Engineer: The binder covers a patch of helices and a neighbouring strand region on an ArsR-type helix-turn-helix domain protein from Bacteroidota.

The target sequence is: MKPLLSRVEAQQLDRAAAMLKVLSHPKRLAIVDLLGKGKGKDNQLSVTDIYQALDLPQAIASQHLITLKDRGVLKSTKVGTKIYYSLAVPQLLKVIDTLEDYSGKV

The starting design, a 78-residue minibinder, is: SPEEEDEAAVDKFAKDQFQLLEENPDIDTGDESLFKKIVKSMSQIFVEEKGWSDEEIRKKAREVLEKVKAKRAKKAAQ

Backbone model:
Amino acid sequence: MKPLLSRVEAQQLDRAAAMLKVLSHPKRLAIVDLLGKGKGKDNQLSVTDIYQALDLPQAIASQHLITLKDRGVLKSTKVGTKIYYSLAVPQLLKVIDTLEDYSGKV
Amino acid sequence: SPEEEDEAAVDKFAKDQFQLLEENPDIDTGDESLFKKIVKSMSQIFVEEKGWSDEEIRKKAREVLEKVKAKRAKKAAQ
Repeated sequence: MKPLLSRVEAQQLDRAAAMLKVLSHPKRLAIVDLLGKGKGKDNQLSVTDIYQALDLPQAIASQHLITLKDRGVLKSTKVGTKIYYSLAVPQLLKVIDTLEDYSGKV
Repeated sequence: SPEEEDEAAVDKFAKDQFQLLEENPDIDTGDESLFKKIVKSMSQIFVEEKGWSDEEIRKKAREVLEKVKAKRAKKAAQ
């Protein structure tokens, strides 16, 4: 098997590394896990649902959500006055599950 | 009263925003960048919860920014 650097284009590797960097924060990881579990039945939750479920201060949760969206991990939809978030990359759940299996913390 | 509740919400948001910056020093790129982030964050919360207009959001975000700057200045002087 060829090494990773010889199998993928440099831009793809840069994007993957950036995504891993954004996930290397416990609160952002918890948000991704929450949204990946499908608790909102249509796989999206409002900003209020998220900070309440994770017991996070509003400002902290909101900034992490904006960061995750700006980096392509989440997507958002406005419905009336509410903003709903969901995973833009559903395959990230496999990463979360793998980490949970090895660490016992996620 | 509604005015007291609004001021409490601003104070709480400013406290939480300050805590976020303390825990994440790399997200502060300057006053205008921080102001824009505060506006975006407050809009996600307080349009729904308070019915605040874009103009009210910007006014309150300026108050939050000034409170955060004051907290950072006090800590730096210690």

Analyst: The binder's first and second helices lie against that patch, much of which belongs to the target helix beginning at Gln58. All structures and binding effects here are computed, not measured.

Engineer: What happens with Q44M and E49Y together, in the binder's second helix?

Analyst: Predicted affinity decreases sharply. In the starting design, binder Gln44 nestles among target Val47, Ile66, Ile83 and Tyr85 and hydrogen-bonds to Ser62 and Tyr85, while binder Glu49 hydrogen-bonds to target Tyr51 and Gln58. The candidate has no reliable placement, and the effects of its edits cannot be separated.

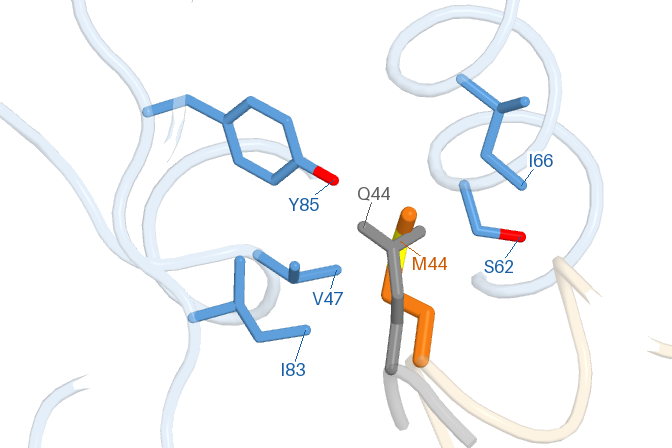
Q44M, with the old side chain in gray, the new one in orange, and target Val47, Ser62, Ile66, Ile83 and Tyr85 in blue. The close-ups each come from a single predicted structure, whose polar contacts are dashed; only those that persist from model to model count as bonds in the text.

Engineer: And K15D, in the first helix?

Analyst: Predicted binding is essentially unchanged, so the starting design stays. Neither lysine nor aspartate keeps contact with the target, which may be why the charge reversal is tolerated, although binder Asn24 loses its hydrogen bond to target His25.

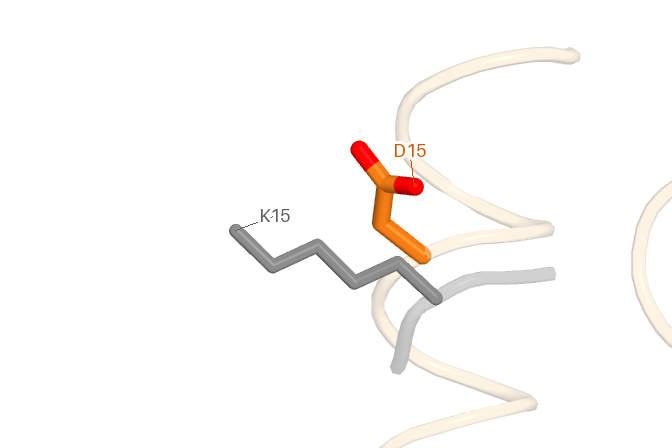
K15D, with no target residue near enough to show.

Engineer: What about N24D, in the loop after that helix?

Analyst: Predicted affinity increases, making this the best design so far. Asparagine's hydrogen bond to target His25 gives way to a salt bridge from aspartate to target Arg28. A negative charge plausibly suits this basic part of the surface.

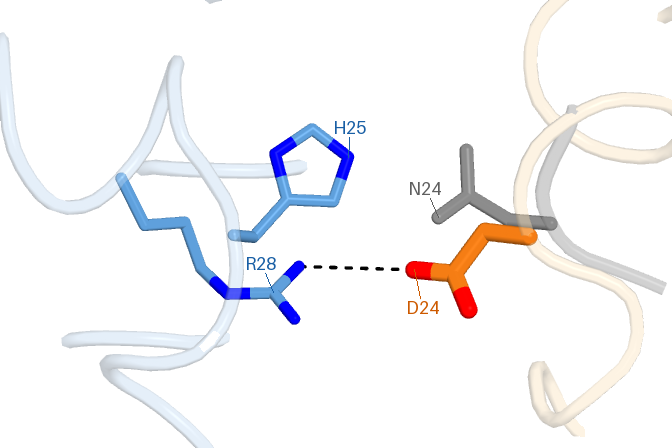
N24D beside target His25 and Arg28.

Engineer: With Asp24 carried forward, how do K12H and D16L fare in the first helix?

Analyst: The modelled interface deteriorates badly. Binder Lys12 grazes target Pro57, whereas histidine has no lasting contact. Binder Asp16 rests against Pro57, and leucine extends that to target Ala59 and Ile60, but binder Glu49 loses its bond to target Tyr51. Wider hydrophobic contact is evidently not enough, though either edit could be responsible.

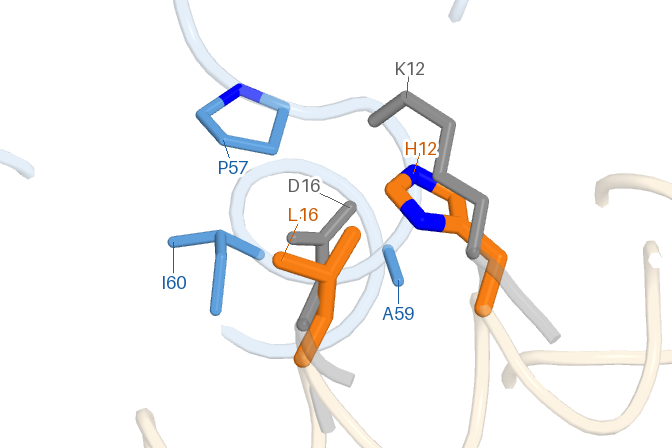
D16L and K12H with target Pro57, Ala59 and Ile60.

Engineer: Suppose D16S is paired with E48Q, in the second helix.

Analyst: Predicted binding is reduced. Serine only brushes target Pro57, Ala59 and Ile60. Binder Gln48 stays against target Lys82 but lacks glutamate's salt bridge to it and contact with Thr81. Binder Glu49 also lets go of target Tyr51. Each edit removes a negative charge, and either loss might matter.

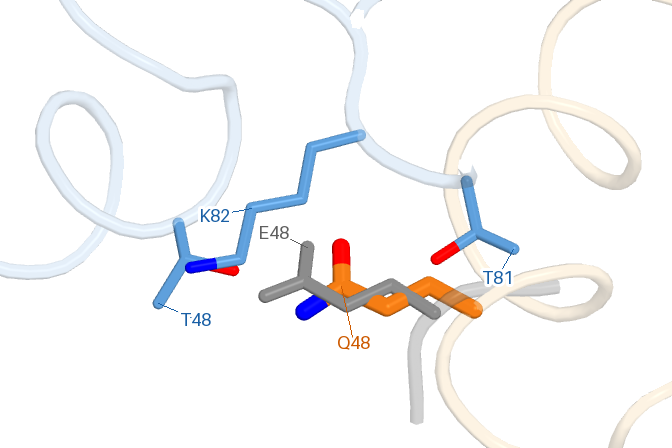
E48Q near target Thr48, Thr81 and Lys82.

Engineer: What does I45T do in the second helix?

Analyst: It is expected to reduce affinity greatly. Isoleucine lies against target Gln58 and Ser62, while threonine keeps only Gln58. The smaller, more polar side chain probably covers this face of the target helix less well.

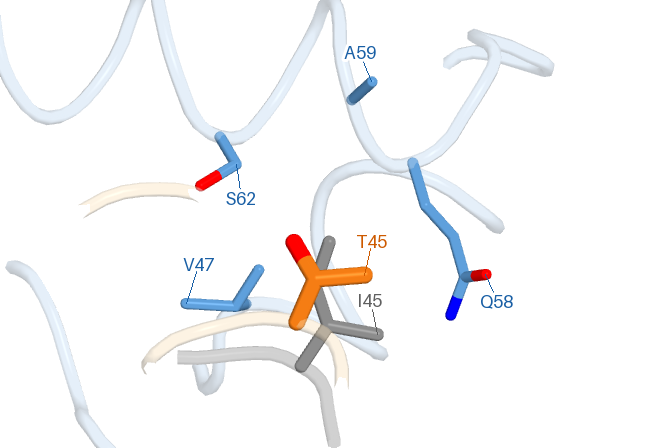
I45T with target Val47, Gln58, Ala59 and Ser62.

Engineer: And K40T, earlier in the same helix?

Analyst: Predicted affinity decreases. Both lysine and threonine touch target Ile66, so the contacts do not explain it. Threonine's lower preference for helices is one possible reason.

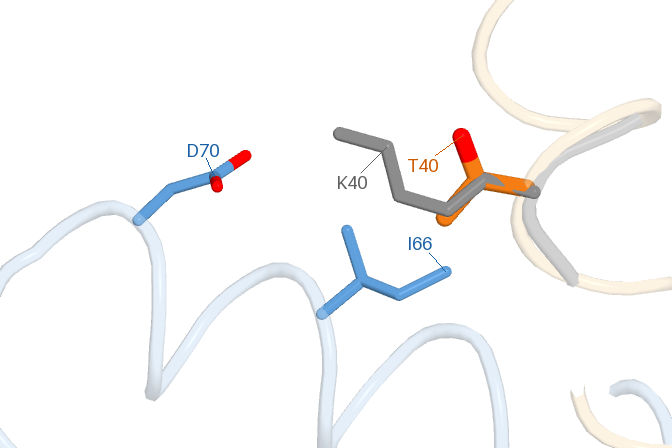
K40T alongside target Ile66 and Asp70.

Engineer: How about its neighbour, with S41N?

Analyst: The modelled interface improves, and this candidate becomes the best design so far. Serine hydrogen-bonds to target Ser62 and touches Gln63. Asparagine still bonds to Ser62, adds hydrogen bonds to the backbone of target Ala59 and Gln63, and reaches Ile66. Binder Ile45 also gains contact with Ala59. The amide's longer reach seems to outweigh losing the salt bridge from binder Glu48 to target Lys82 and the bond from binder Glu49 to target Tyr51.

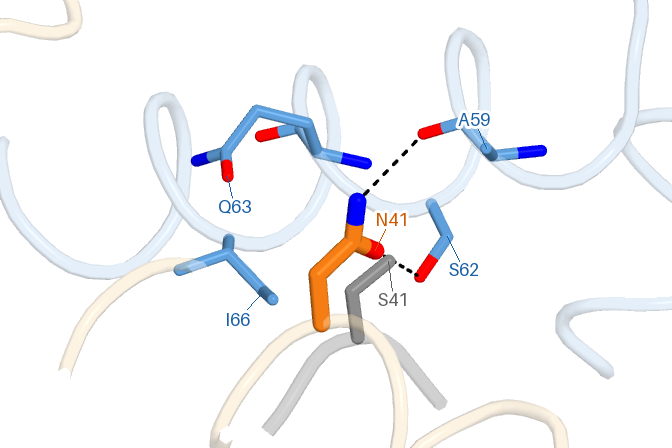
S41N among target Ala59, Ser62, Gln63 and Ile66.

Engineer: The binder now carries Asp24 and Asn41. What follows from Q44T with E48D?

Analyst: A large decrease in predicted affinity. Binder Gln44 has its hydrogen bonds to target Ser62 and Tyr85, and binder Glu48 leans on target Thr81 and Lys82, but the edited binder cannot be placed with confidence. Both replacements are shorter and may fall short of those partners.

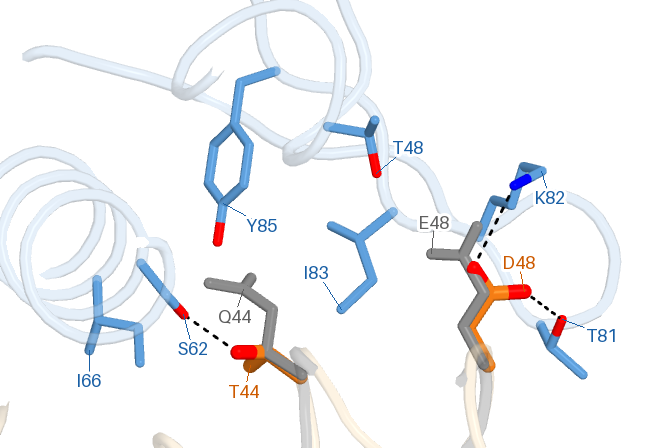
Q44T and E48D with target residues including Ser62, Thr81, Lys82 and Tyr85.

Engineer: And D16E combined with Q44M?

Analyst: Predicted binding is strongly reduced. Where aspartate only skims the target, binder Glu16 settles against target Pro57 and Ala59 and hydrogen-bonds to the Ala59 backbone. Binder Met44 stays among target Val47, Ser62, Ile66 and Tyr85, but without glutamine's hydrogen bonds or its contact with Ile83. Those losses are a plausible cause, though the pair does not isolate them.

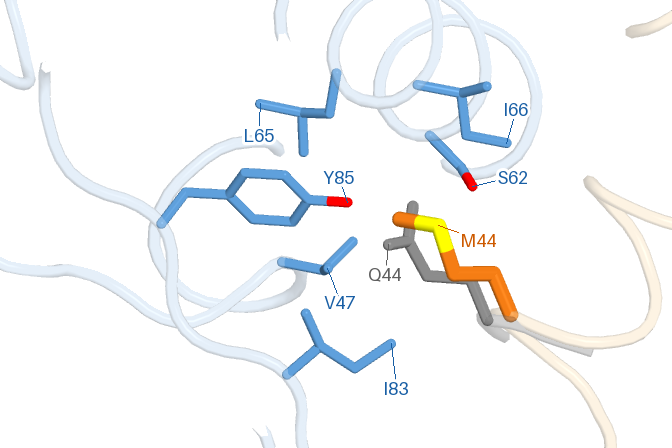
Q44M surrounded by target Val47, Ser62, Leu65, Ile66, Ile83 and Tyr85.

Engineer: What if D16E comes with D24N?

Analyst: That pair is expected to enhance affinity, and both edits enter the best design so far. Binder Glu16 replaces aspartate's glancing contacts with closer ones to target Pro57 and Ala59, plus hydrogen bonds to the backbone of Gln58 and Ala59. Backbone NH groups are exposed at the start of a helix, and glutamate's extra carbon may bring its carboxylate within reach. Binder Asn24 trades the salt bridge with target Arg28 for the original hydrogen bond to His25. The gain belongs to the pair, since neither edit appears alone here.

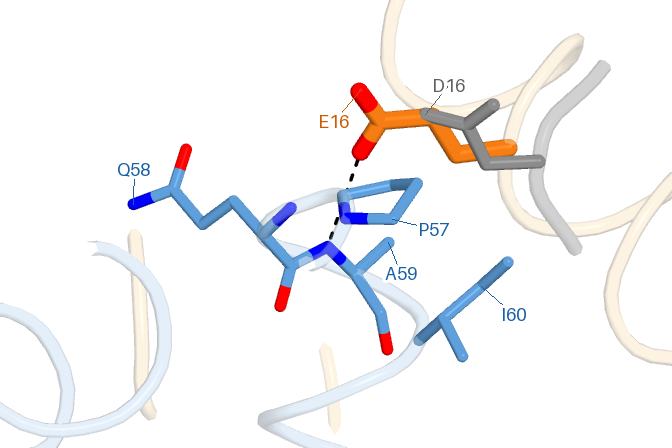
D16E beside target Pro57, Gln58, Ala59 and Ile60.

Engineer: From there, what does E23R do in the first helix?

Analyst: The modelled interface deteriorates severely. Binder Glu23 forms a salt bridge with target Lys27, and with arginine no dependable binding arrangement emerges. Placing a positive charge opposite that lysine probably turns attraction into repulsion.

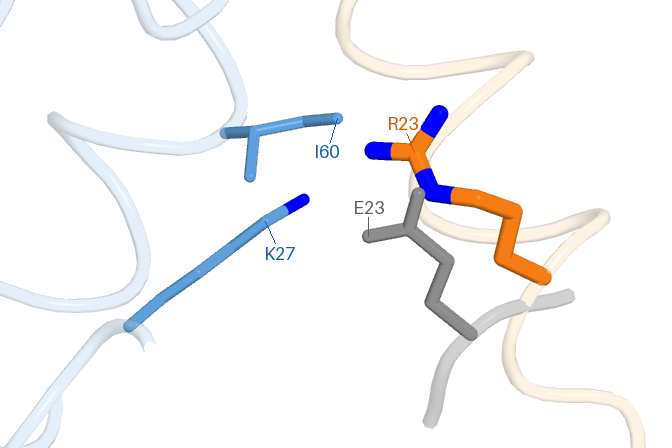
E23R laid onto the earlier design's pose, with target Lys27 and Ile60.

Engineer: And F18V, in the same helix?

Analyst: Predicted affinity stays about level, and the edit is not kept. Neither phenylalanine nor valine consistently meets the target, so this position appears to contribute little to the interface.

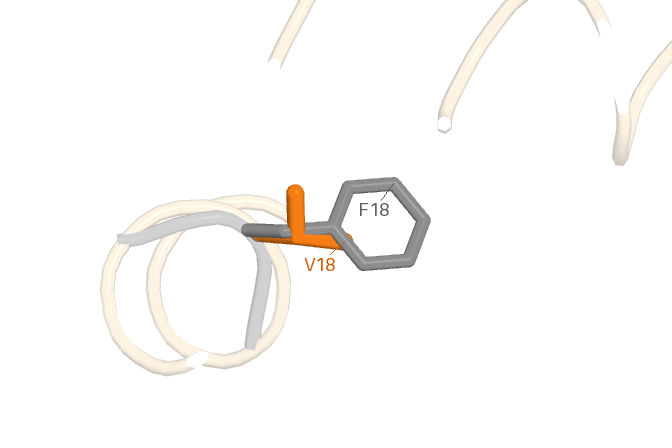
F18V, with no target residue within drawing distance.

Engineer: How does E16D fare with Q44M?

Analyst: Predicted affinity decreases steeply. The edits replace binder Glu16, bonded to the backbone of target Gln58 and Ala59, and binder Gln44, bonded to target Ser62 and Tyr85. The candidate's position is too uncertain to describe new contacts, but both polar anchors may be disturbed.

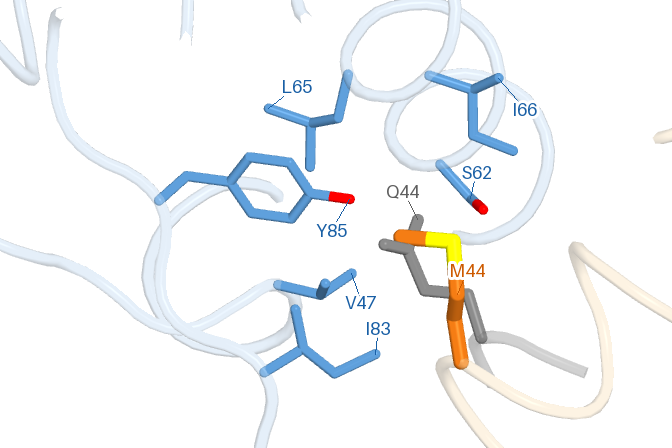
Q44M with target Val47, Ser62, Leu65, Ile66, Ile83 and Tyr85.

Engineer: What about Q44V alone?

Analyst: Predicted binding is greatly reduced. Valine touches target Val47, Ser62, Ile66 and Ile83, but misses Tyr85 and makes none of glutamine's hydrogen bonds. Elsewhere, binder Asn24 loses its bond to target His25, and binder Ile45 parts from target Ala59. This isolates position 44 and suggests that the site, despite its hydrophobic lining, needs both reach and a polar tip.

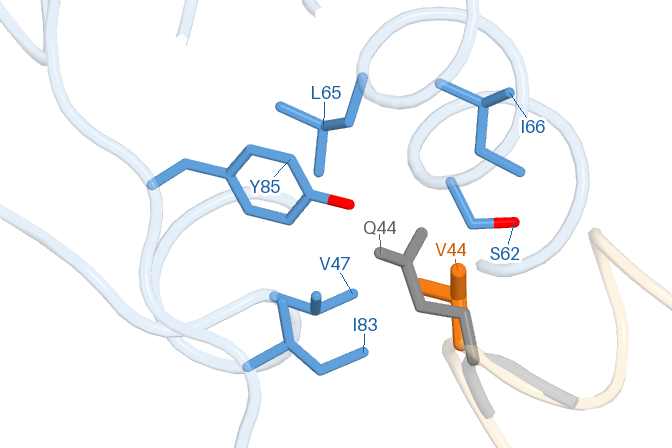
Q44V amid target Val47, Ser62, Leu65, Ile66, Ile83 and Tyr85.

Engineer: And E16M alone?

Analyst: It is expected to reduce affinity substantially. Glutamate's fit against target Pro57, Gln58 and Ala59 gives way to an unresolved placement. Methionine is long and flexible but has no carboxylate for the backbone there, so length alone seems insufficient.

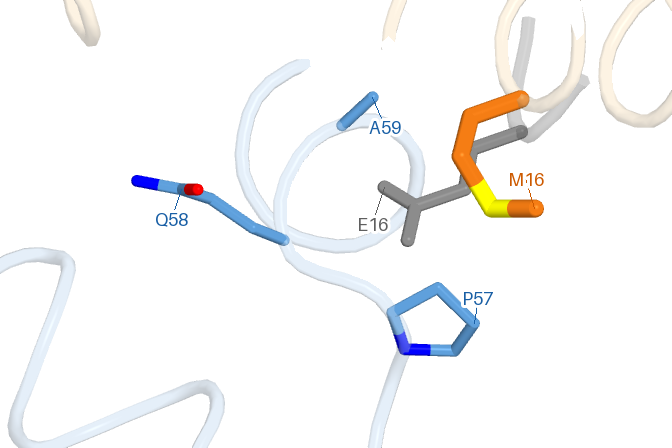
E16M near target Pro57, Gln58 and Ala59.

Engineer: What happens with E16F plus K37Q, in the second helix?

Analyst: The modelled interface deteriorates markedly, leaving no trustworthy bound structure. Phenylalanine's ring cannot reproduce glutamate's hydrogen bonds to the target backbone, while binder Lys37 has only faint contact with target Gln63 to lose. That agrees with E16M, though K37Q may contribute.

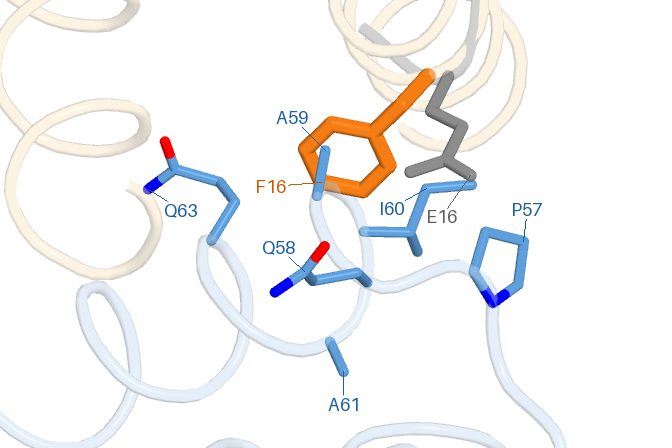
E16F laid onto the earlier design's pose, with target residues including Pro57, Gln58, Ala59 and Ile60.

Engineer: Which design comes out best overall?

Analyst: The one carrying D16E and S41N, with binder position 24 back at asparagine. Its predicted binding is much improved over the start, and its interface is modelled with confidence.

Its sequence is: SPEEEDEAAVDKFAKEQFQLLEENPDIDTGDESLFKKIVKNMSQIFVEEKGWSDEEIRKKAREVLEKVKAKRAKKAAQ

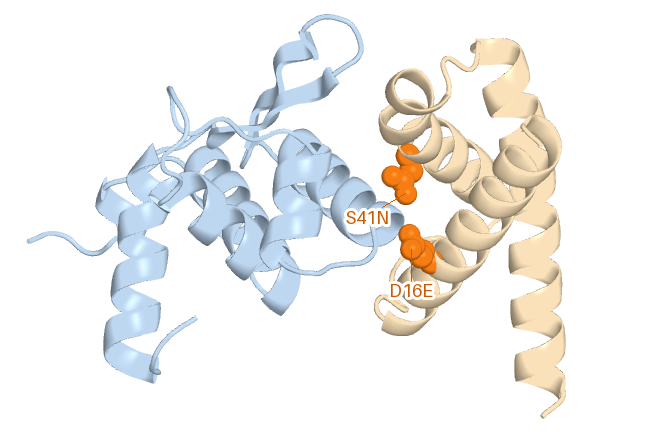
The whole final complex, with the target in pale blue, the binder in pale orange, and the D16E and S41N side chains as orange spheres.

Engineer: So what does this target want from a binder?

Analyst: The predictions favor polar side chains long enough to hydrogen-bond along the target helix that begins at Gln58. On the binder, that means glutamate at 16 for the backbone of target Gln58 and Ala59, asparagine at 41 for target Ala59 and Ser62, and glutamine at 44 for target Ser62 and Tyr85 within their hydrophobic surroundings.

Around these, they favor hydrophobic Ile45 on the binder against the same helix, acidic binder Glu23 opposite target Lys27, and binder Lys40, which in the final design lies across target Ile66 and forms a salt bridge with Asp70. Binder Phe13, Gln19 and Leu20 cover target Ala59, Ile60 and Gln63, though no candidate tests them. Binder position 24 can hold aspartate or asparagine, with aspartate ahead in the only direct comparison, and the edits at 15 and 18 make little difference.

The predictions argue against hydrophobic replacements at binder positions 16 and 44, threonine at 40 or 45, and a positive charge at 23.